Researcher: The site on the flagellar protein FliS is largely helical, with greasy side chains lying among polar ones. How does a minibinder cover the hydrocarbon while satisfying the polar groups beside it?

The target sequence is: MEGASPHRLVSILYEELQNALAGAIRAREGGQDVAANSQMARAKSILAALEAGLDFDRGGTLATTLCGIYRAMQRQLANTPNDVEKLNEVRSGVANLAESWRALVA

The starting binder is: SSLFKELFKEIKEGGDPDALFIFLIVYRLFETGGKIDERLRRKIVKVIKEYYGVEDDEEAEEILEELLEEYEDLDPEEKEEVKEFIDYLRSQ

Computed backbone of the complex, before any changes:
């Protein structure tokens, strides 16, 4: 993780978030609630890090877009942690963010 | 009305990750002169179908082309606003 550019760091965090959500979904589907809760905690920590990394001084109202996305995802995970359909919706949104970030760096 | 302006308004107001993805791919198509990889092309078609509620790949491709044309036709001030948003996203 050391030495990664800011943009690459965000891409890595999106990949790790996708992995945590996939792990939580698989664990829920397998009845492994302790494993699912662990992956959910990991997902929540990654979202908090993404939100904390936003630069509102430079971005102003444009940073609000990403903040809104991250906070909506955090609320979804907090409100419906056992709902696999809702977890998949968050996972899909993260996949699209990851593709967006990949497209930005070409 | 302009599909691109509606898309950009949605991004500024609500932050829908699908809308953001479409917006960025339209900008990348403009920036690269149409050079995006095949995986990304398949993905954008799928996301457009879902976001705009169309079922036909050809119809989704037409929407993408329309979005690109509308971006290219923006006046200079509007293009600068888009570029500022892109520059911010790239700095994150």
């Amino acid at each position: 993780m050391e030495g990664a550019s800011p943009h690459r760091l965000v891409s890595i965090l999106y990949e790790e978030l996708q992995n945590a959500l996939a792990g939580a979904i698989r664990a829920r589907e397998g009845g492994q609630d302790v494993a699912a809760n662990s992956q959910m905690a990991r997902a929540k920590s990654i979202l908090a890090a993404l939100e904390a990394g936003l630069d509102f001084d430079r971005g102003g109202t444009l940073a609000t877009t990403l903040c809104g996305i991250y906070r909506a995802m955090q609320r979804q995970l907090a409100n419906t942690p056992n709902d696999v359909e809702k977890l998949n919706e968050v996972r899909s949104g993260v996949a699209n963010l990851a593709e967006s970030w990949r497209a930005l760096v070409a | 009305s302009s599909l691109f302006k509606e898309l950009f308004k949605e991004i500024k107001e609500g932050g829908d990750p699908d809308a953001l993805f479409i917006f960025l791919i339209v900008y990348r198509l403009f920036e690269t002169g149409g050079k995006i990889d095949e995986r990304l092309r398949r993905k954008i078609v799928k996301v457009i179908k879902e976001y705009y509620g169309v079922e036909d790949d050809e119809e989704a491709e037409e929407i993408l082309e329309e979005l690109l044309e509308e971006y290219e036709d923006l006046d200079p001030e509007e293009k600068e606003e888009v570029k500022e948003f892109i520059d911010y996203l790239r700095s994150q």

Modeller: The structures here are models, so every effect on binding is a prediction, not a measurement. We compare each design with the template, the best binder so far.

Researcher: What does L89->V do, in the binder's fifth helix?

Modeller: It comes out far ahead in the prediction and becomes the template. L89 rests on target L104, whereas V89 also meets L62 and W101, and its backbone hydrogen-bonds to target H7. The shorter side chain probably lets the helix settle into this hydrophobic patch.

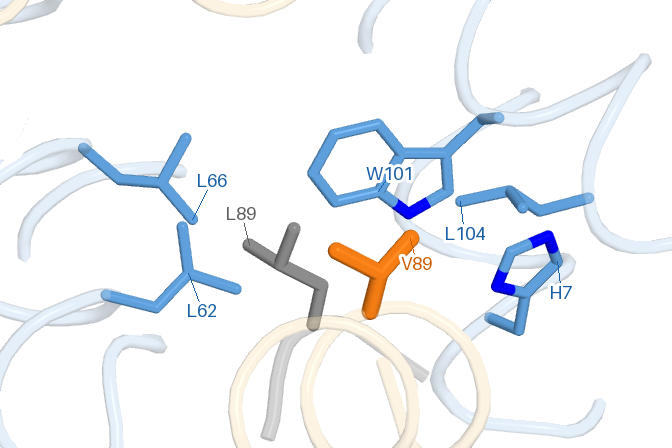
L89->V beside target H7, L62, W101 and L104, with the old side chain gray, the new one orange and target residues blue. Throughout, dashed lines are the polar contacts of just the one model drawn; the text follows the consensus of the predictions, so the two can differ.

Researcher: And L40->M with K43->F, in helix 3?

Modeller: That design ranks much lower. In the template, L40 lies against target E99 and K43 hydrogen-bonds to target N96. Phenylalanine cannot make that bond, but the variant has no reliable placement, so the cause stays open.

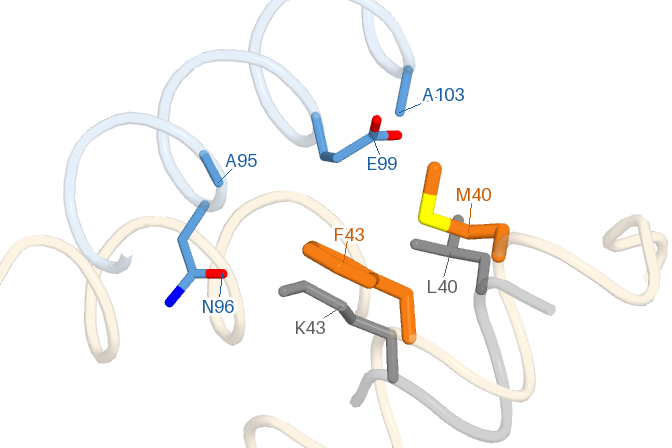
L40->M and K43->F near target N96, E99 and A103.

Researcher: What about R90->K and Q92->L, at the binder's C-terminus?

Modeller: The pair underperforms badly in silico. R90 hydrogen-bonds to the backbone of target L104, and Q92 makes backbone-mediated bonds with target H7 and W101. Lysine's shorter reach might matter, but the variant's position is too uncertain to tell.

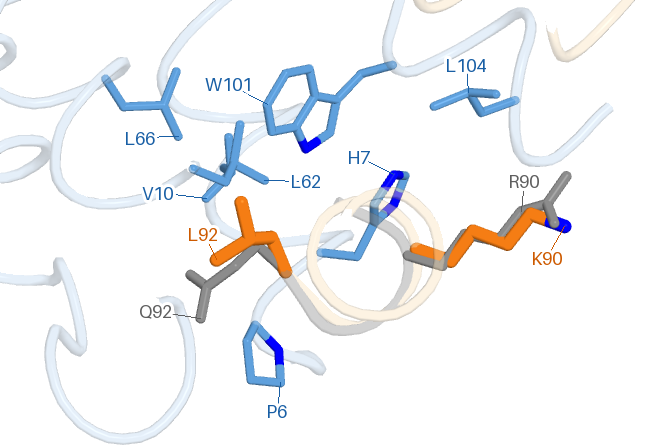
R90->K and Q92->L near target H7, W101 and L104.

Researcher: How do L20->W and L24->S fare, in helix 2?

Modeller: The modelled interaction gets much weaker. W20 presses on target L62, L66 and L97, which L20 only grazes. S24 keeps contact with target L104 and adds S100, but binder R28 loses its bond to target A103. A bulky ring may crowd the site, or serine may suit the greasy surface poorly.

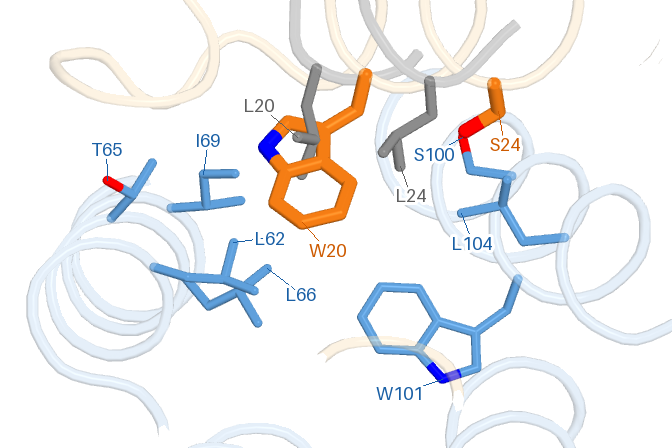
L20->W and L24->S near target L62, L66, S100 and L104.

Researcher: Suppose we combine F21->S in helix 2, K43->F in helix 3 and E84->R in helix 5.

Modeller: This ranks higher, and all three swaps enter the template. S21 hydrogen-bonds to target S100 and the backbone of N96 and L97. F43 gives up lysine's bond to target N96 but covers N96, E99 and S100, just as F21 did. Position 84 stays off the interface. Serine plausibly makes room for the new ring, though no swap is isolated.

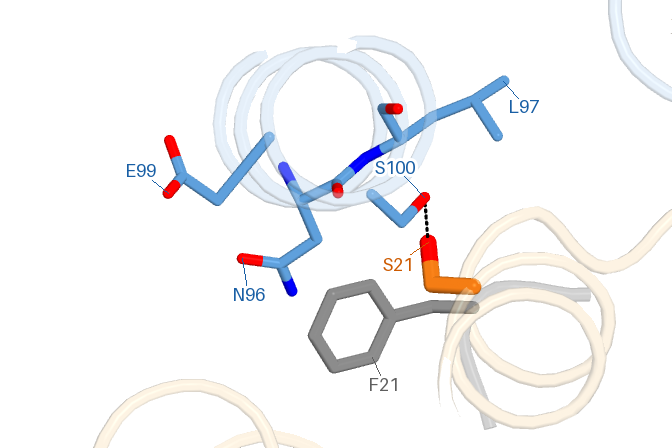
F21->S beside target N96, L97, E99 and S100.

Researcher: What happens with F85->H, in helix 5?

Modeller: It is predicted to bind far more weakly. F85 sits against target T61 and L62, while H85 holds no lasting contact. The salt bridge from binder R39 to target E99 also goes. A smaller, more polar ring seems a poor partner for that leucine.

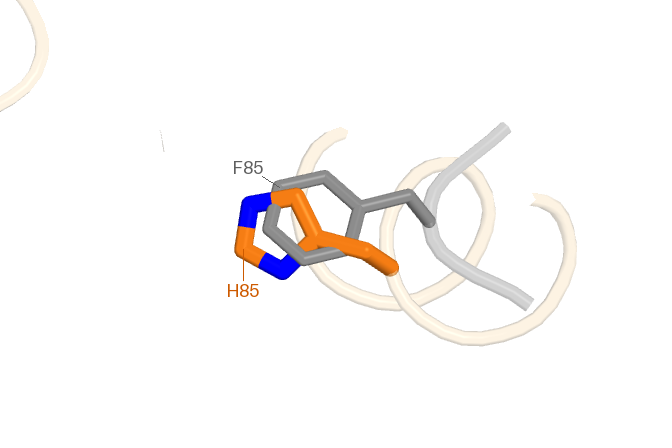
F85->H, with the old binder laid onto the new pose and no target residue close enough to draw.

Researcher: And next door, I86->H?

Modeller: It comes out behind in the prediction. I86 leans on target L104, and histidine lets that contact go, which suggests that this spot prefers an aliphatic side chain.

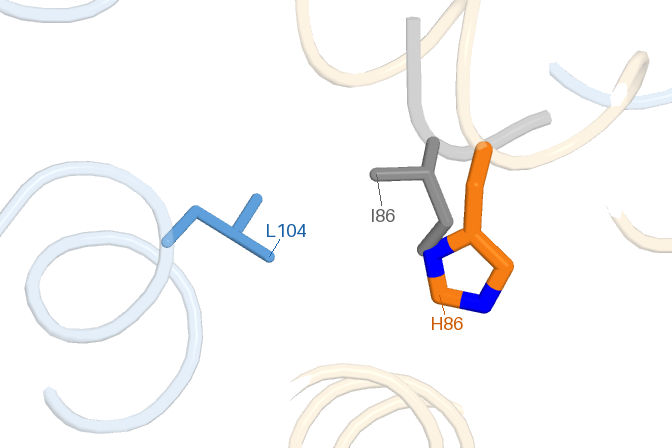
I86->H near target L104.

Researcher: Take I25->E and R28->F in helix 2, with F85->N.

Modeller: Together they rank far lower, with no dependable binding arrangement. The swaps replace I25 against target S100, R28's bonds to the backbone of target A103 and A106, and F85's cover over target T61 and L62. Any of these could matter.

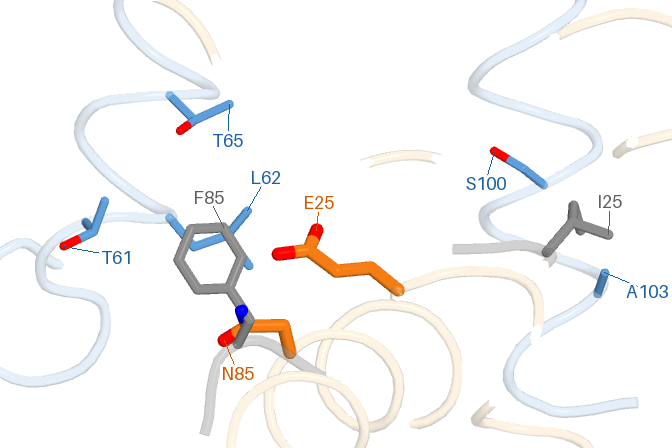
I25->E and F85->N, laid onto the template's pose near target T61, L62 and S100.

Researcher: How about R39->M and F43->Q in helix 3, plus V89->I?

Modeller: The modelled interaction gets weaker. M39 forfeits the salt bridge to target E99, and Q43 touches only E99, leaving N96 and S100. Binder S21 loses its bond to target S100. I89 keeps valine's partners, so the visible losses point toward helix 3, without proving it responsible.

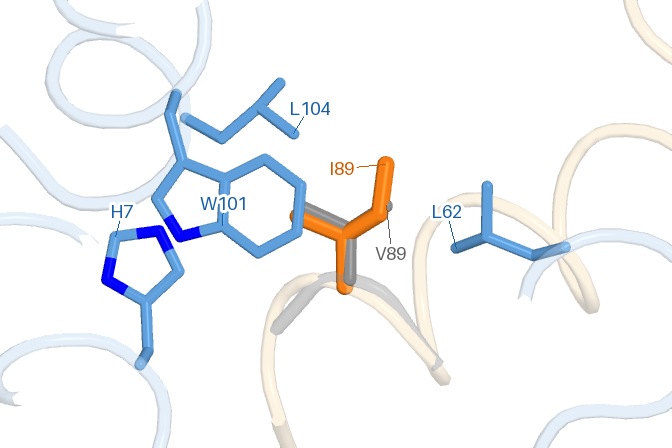
V89->I beside target L62, W101 and L104.

Researcher: What do I25->M and E31->N do, both in helix 2?

Modeller: They outperform the template in silico and are carried forward. M25 keeps isoleucine's contact with target S100 and extends to A103. Position 31 has no steady partner either way. Elsewhere, binder L20 gains target T65, and F85 gains a backbone bond with target L62. Methionine's reach may help, though it shares the result with N31.

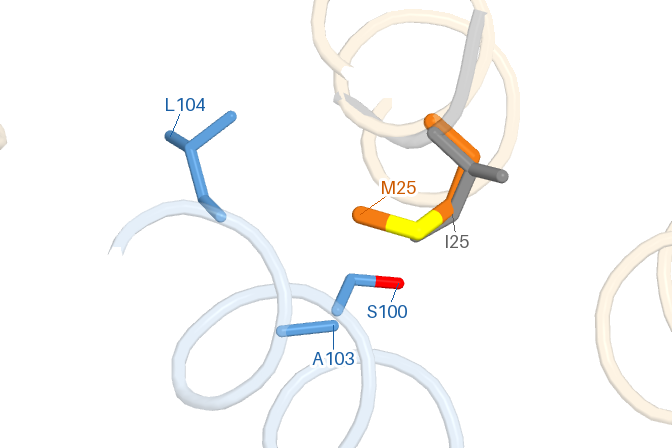
I25->M beside target S100, A103 and L104.

Researcher: And G15->N, in the loop after helix 1?

Modeller: It ranks lower. G15 skims target T65, G68 and I69, while N15 rests on G68 and A72. Yet the new contacts made by binder L20 and F85 disappear. A side chain here may nudge the binder out of position.

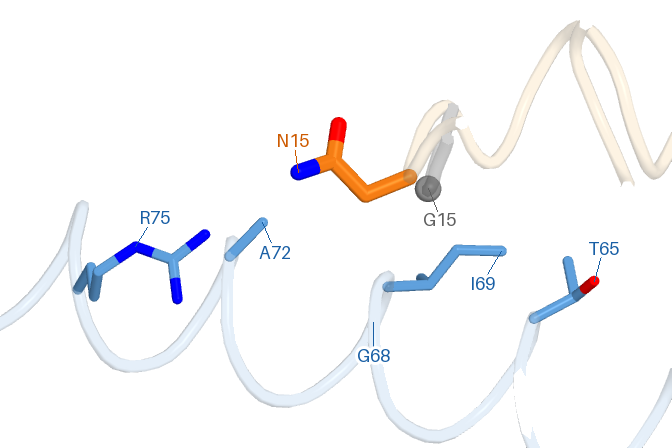
G15->N near target T65, G68, I69 and A72.

Researcher: What if G15->N comes with D18->K in helix 2 and E70->D in helix 4?

Modeller: That falls far behind in the prediction. N15 lies on target G68, I69 and A72, and position 70 stays clear of the target. D18's hydrogen bond to target N96 vanishes with lysine, as does binder K46's. Disturbing this polar cluster plausibly adds to the cost of N15.

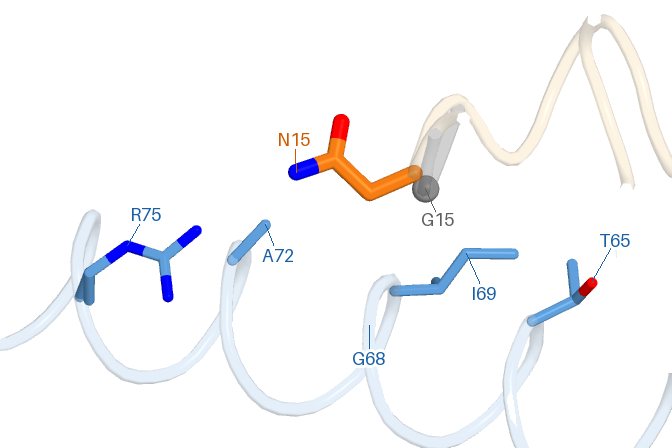
G15->N beside target G68, I69 and A72.

Researcher: Consider F8->L and I11->A in helix 1, with L40->M.

Modeller: The design underperforms in silico. Position 8 has no steady target contact, and M40 meets target A103 as leucine does. A11 loses I11's backbone bond to target T65, and binder Y88 loses its bond to target D55. Since alanine has the same backbone, the effect is probably indirect.

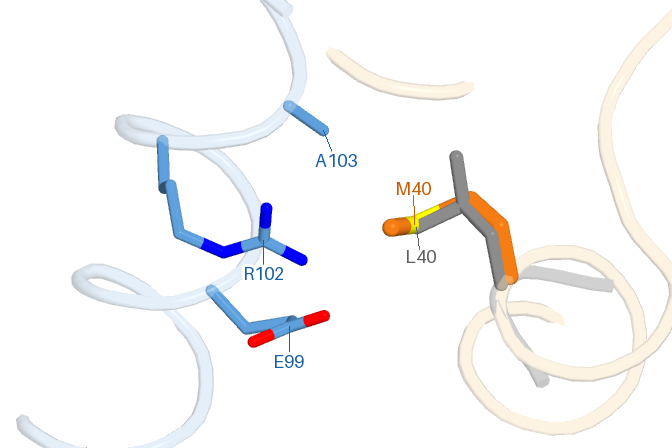
L40->M near target E99, R102 and A103.

Researcher: What of D16->W in the first loop, I86->W and Q92->W?

Modeller: Predicted binding is much weaker. W16, like aspartate, hardly reaches target I69. W92 trades target P6 for L54, W101 and a backbone bond with H7, but W86 abandons target L104. That loss echoes histidine at 86, though the three swaps cannot be separated.

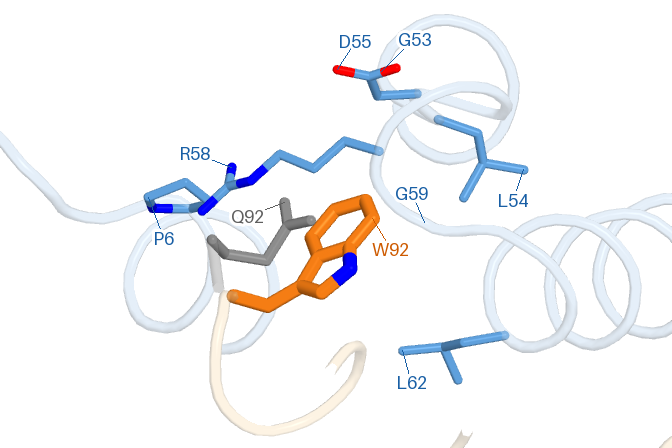
Q92->W near target P6, L54 and L62.

Researcher: And R28->P alone?

Modeller: It ranks far lower, and no convincing complex emerges. R28 bonds to the backbone of target A103 and lies against L104. Proline cannot donate that bond and tends to kink helices, so it may harm both interface and fold.

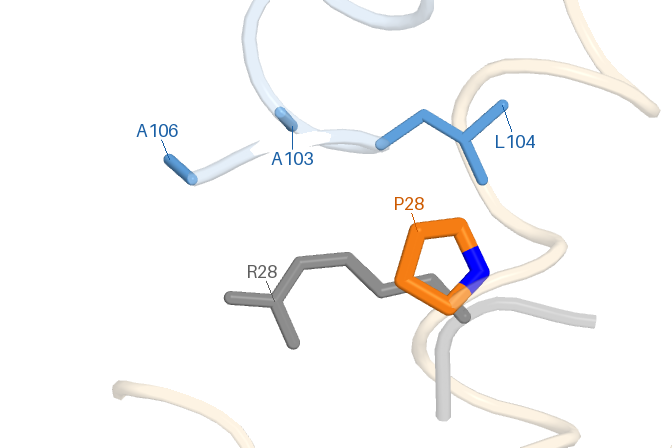
R28->P, laid onto the template's pose near target A103, L104 and A106.

Researcher: How does G15->A do with L24->I and L40->E?

Modeller: It comes out behind in the prediction. A15 settles on target G68 and I69, and I24 adds target W101 and L104 to S100. But E40 nearly loses target A103, and binder S21's bond to target S100 breaks. A carboxylate beside a methyl group is one possible liability, and a side chain at 15 another.

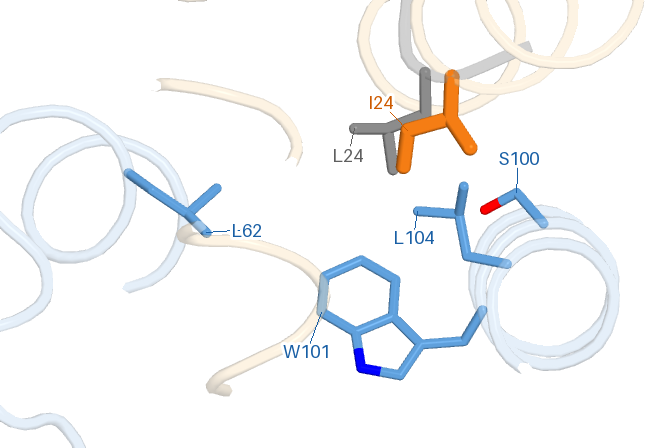
L24->I beside target S100, W101 and L104.

Researcher: What about L40->M by itself?

Modeller: The modelled interaction gets weaker. Both side chains touch target A103, so local contacts don't explain it. Farther off, binder F85 loses its backbone bond with target L62, and Y88 leaves target T61, perhaps reflecting a small shift in seating.

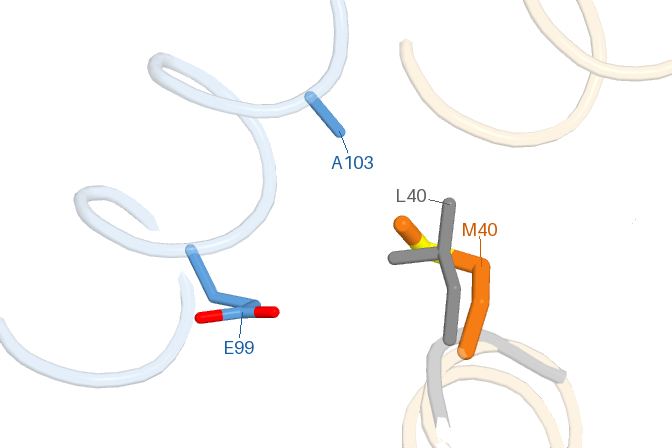
L40->M beside target E99 and A103.

Researcher: And G15->N with R42->K, in helix 3?

Modeller: The pair ranks lower. Neither residue at 42 engages the target steadily. N15 again meets target G68 and A72 while binder L20 leaves target T65, much as with G15->N alone.

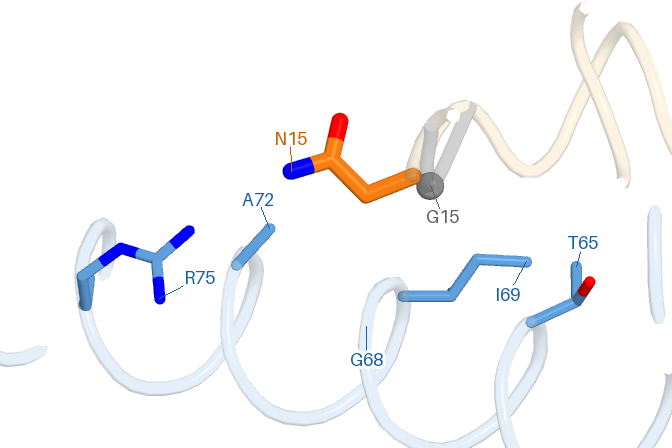
G15->N near target T65, G68 and A72.

Researcher: Which design is best overall?

Modeller: The one carrying L89->V, F21->S, K43->F, E84->R, I25->M and E31->N. It ranks far above the start, with a confidently predicted interface.

Its sequence is: SSLFKELFKEIKEGGDPDALSIFLMVYRLFNTGGKIDERLRRFIVKVIKEYYGVEDDEEAEEILEELLEEYEDLDPEEKEEVKRFIDYVRSQ

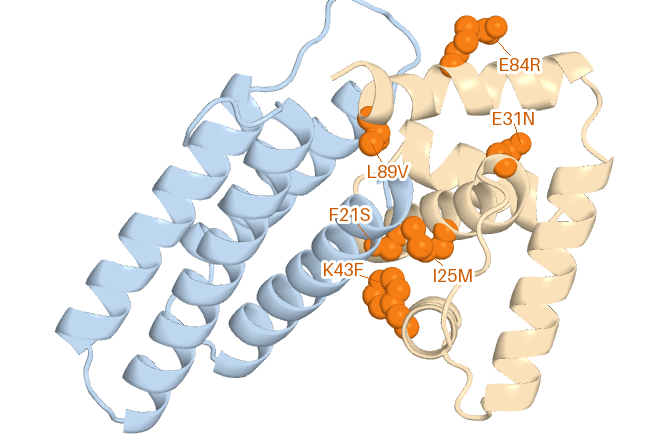
The final complex, with the target pale blue, the binder pale orange and side chains that differ from the start as orange spheres.

Researcher: So what does this target want from a binder?

Modeller: The predictions favor nonpolar cover for target L62, W101 and L104: compact valine at binder position 89, phenylalanine at 85 and isoleucine at 86. Around target N96, E99 and S100, they favor small, polar S21 paired with aromatic F43, supported by D18's hydrogen bond and R39's salt bridge, though that evidence comes from combined swaps. Near target A103, they favor L40, a hydrogen-bond donor such as R28 and, tentatively, M25.

They argue for keeping glycine at 15, and against histidine at 85 or 86, proline at 28 and methionine at 40. Extra contact is no guarantee either: the designs with added tryptophans touch new target residues yet rank far lower.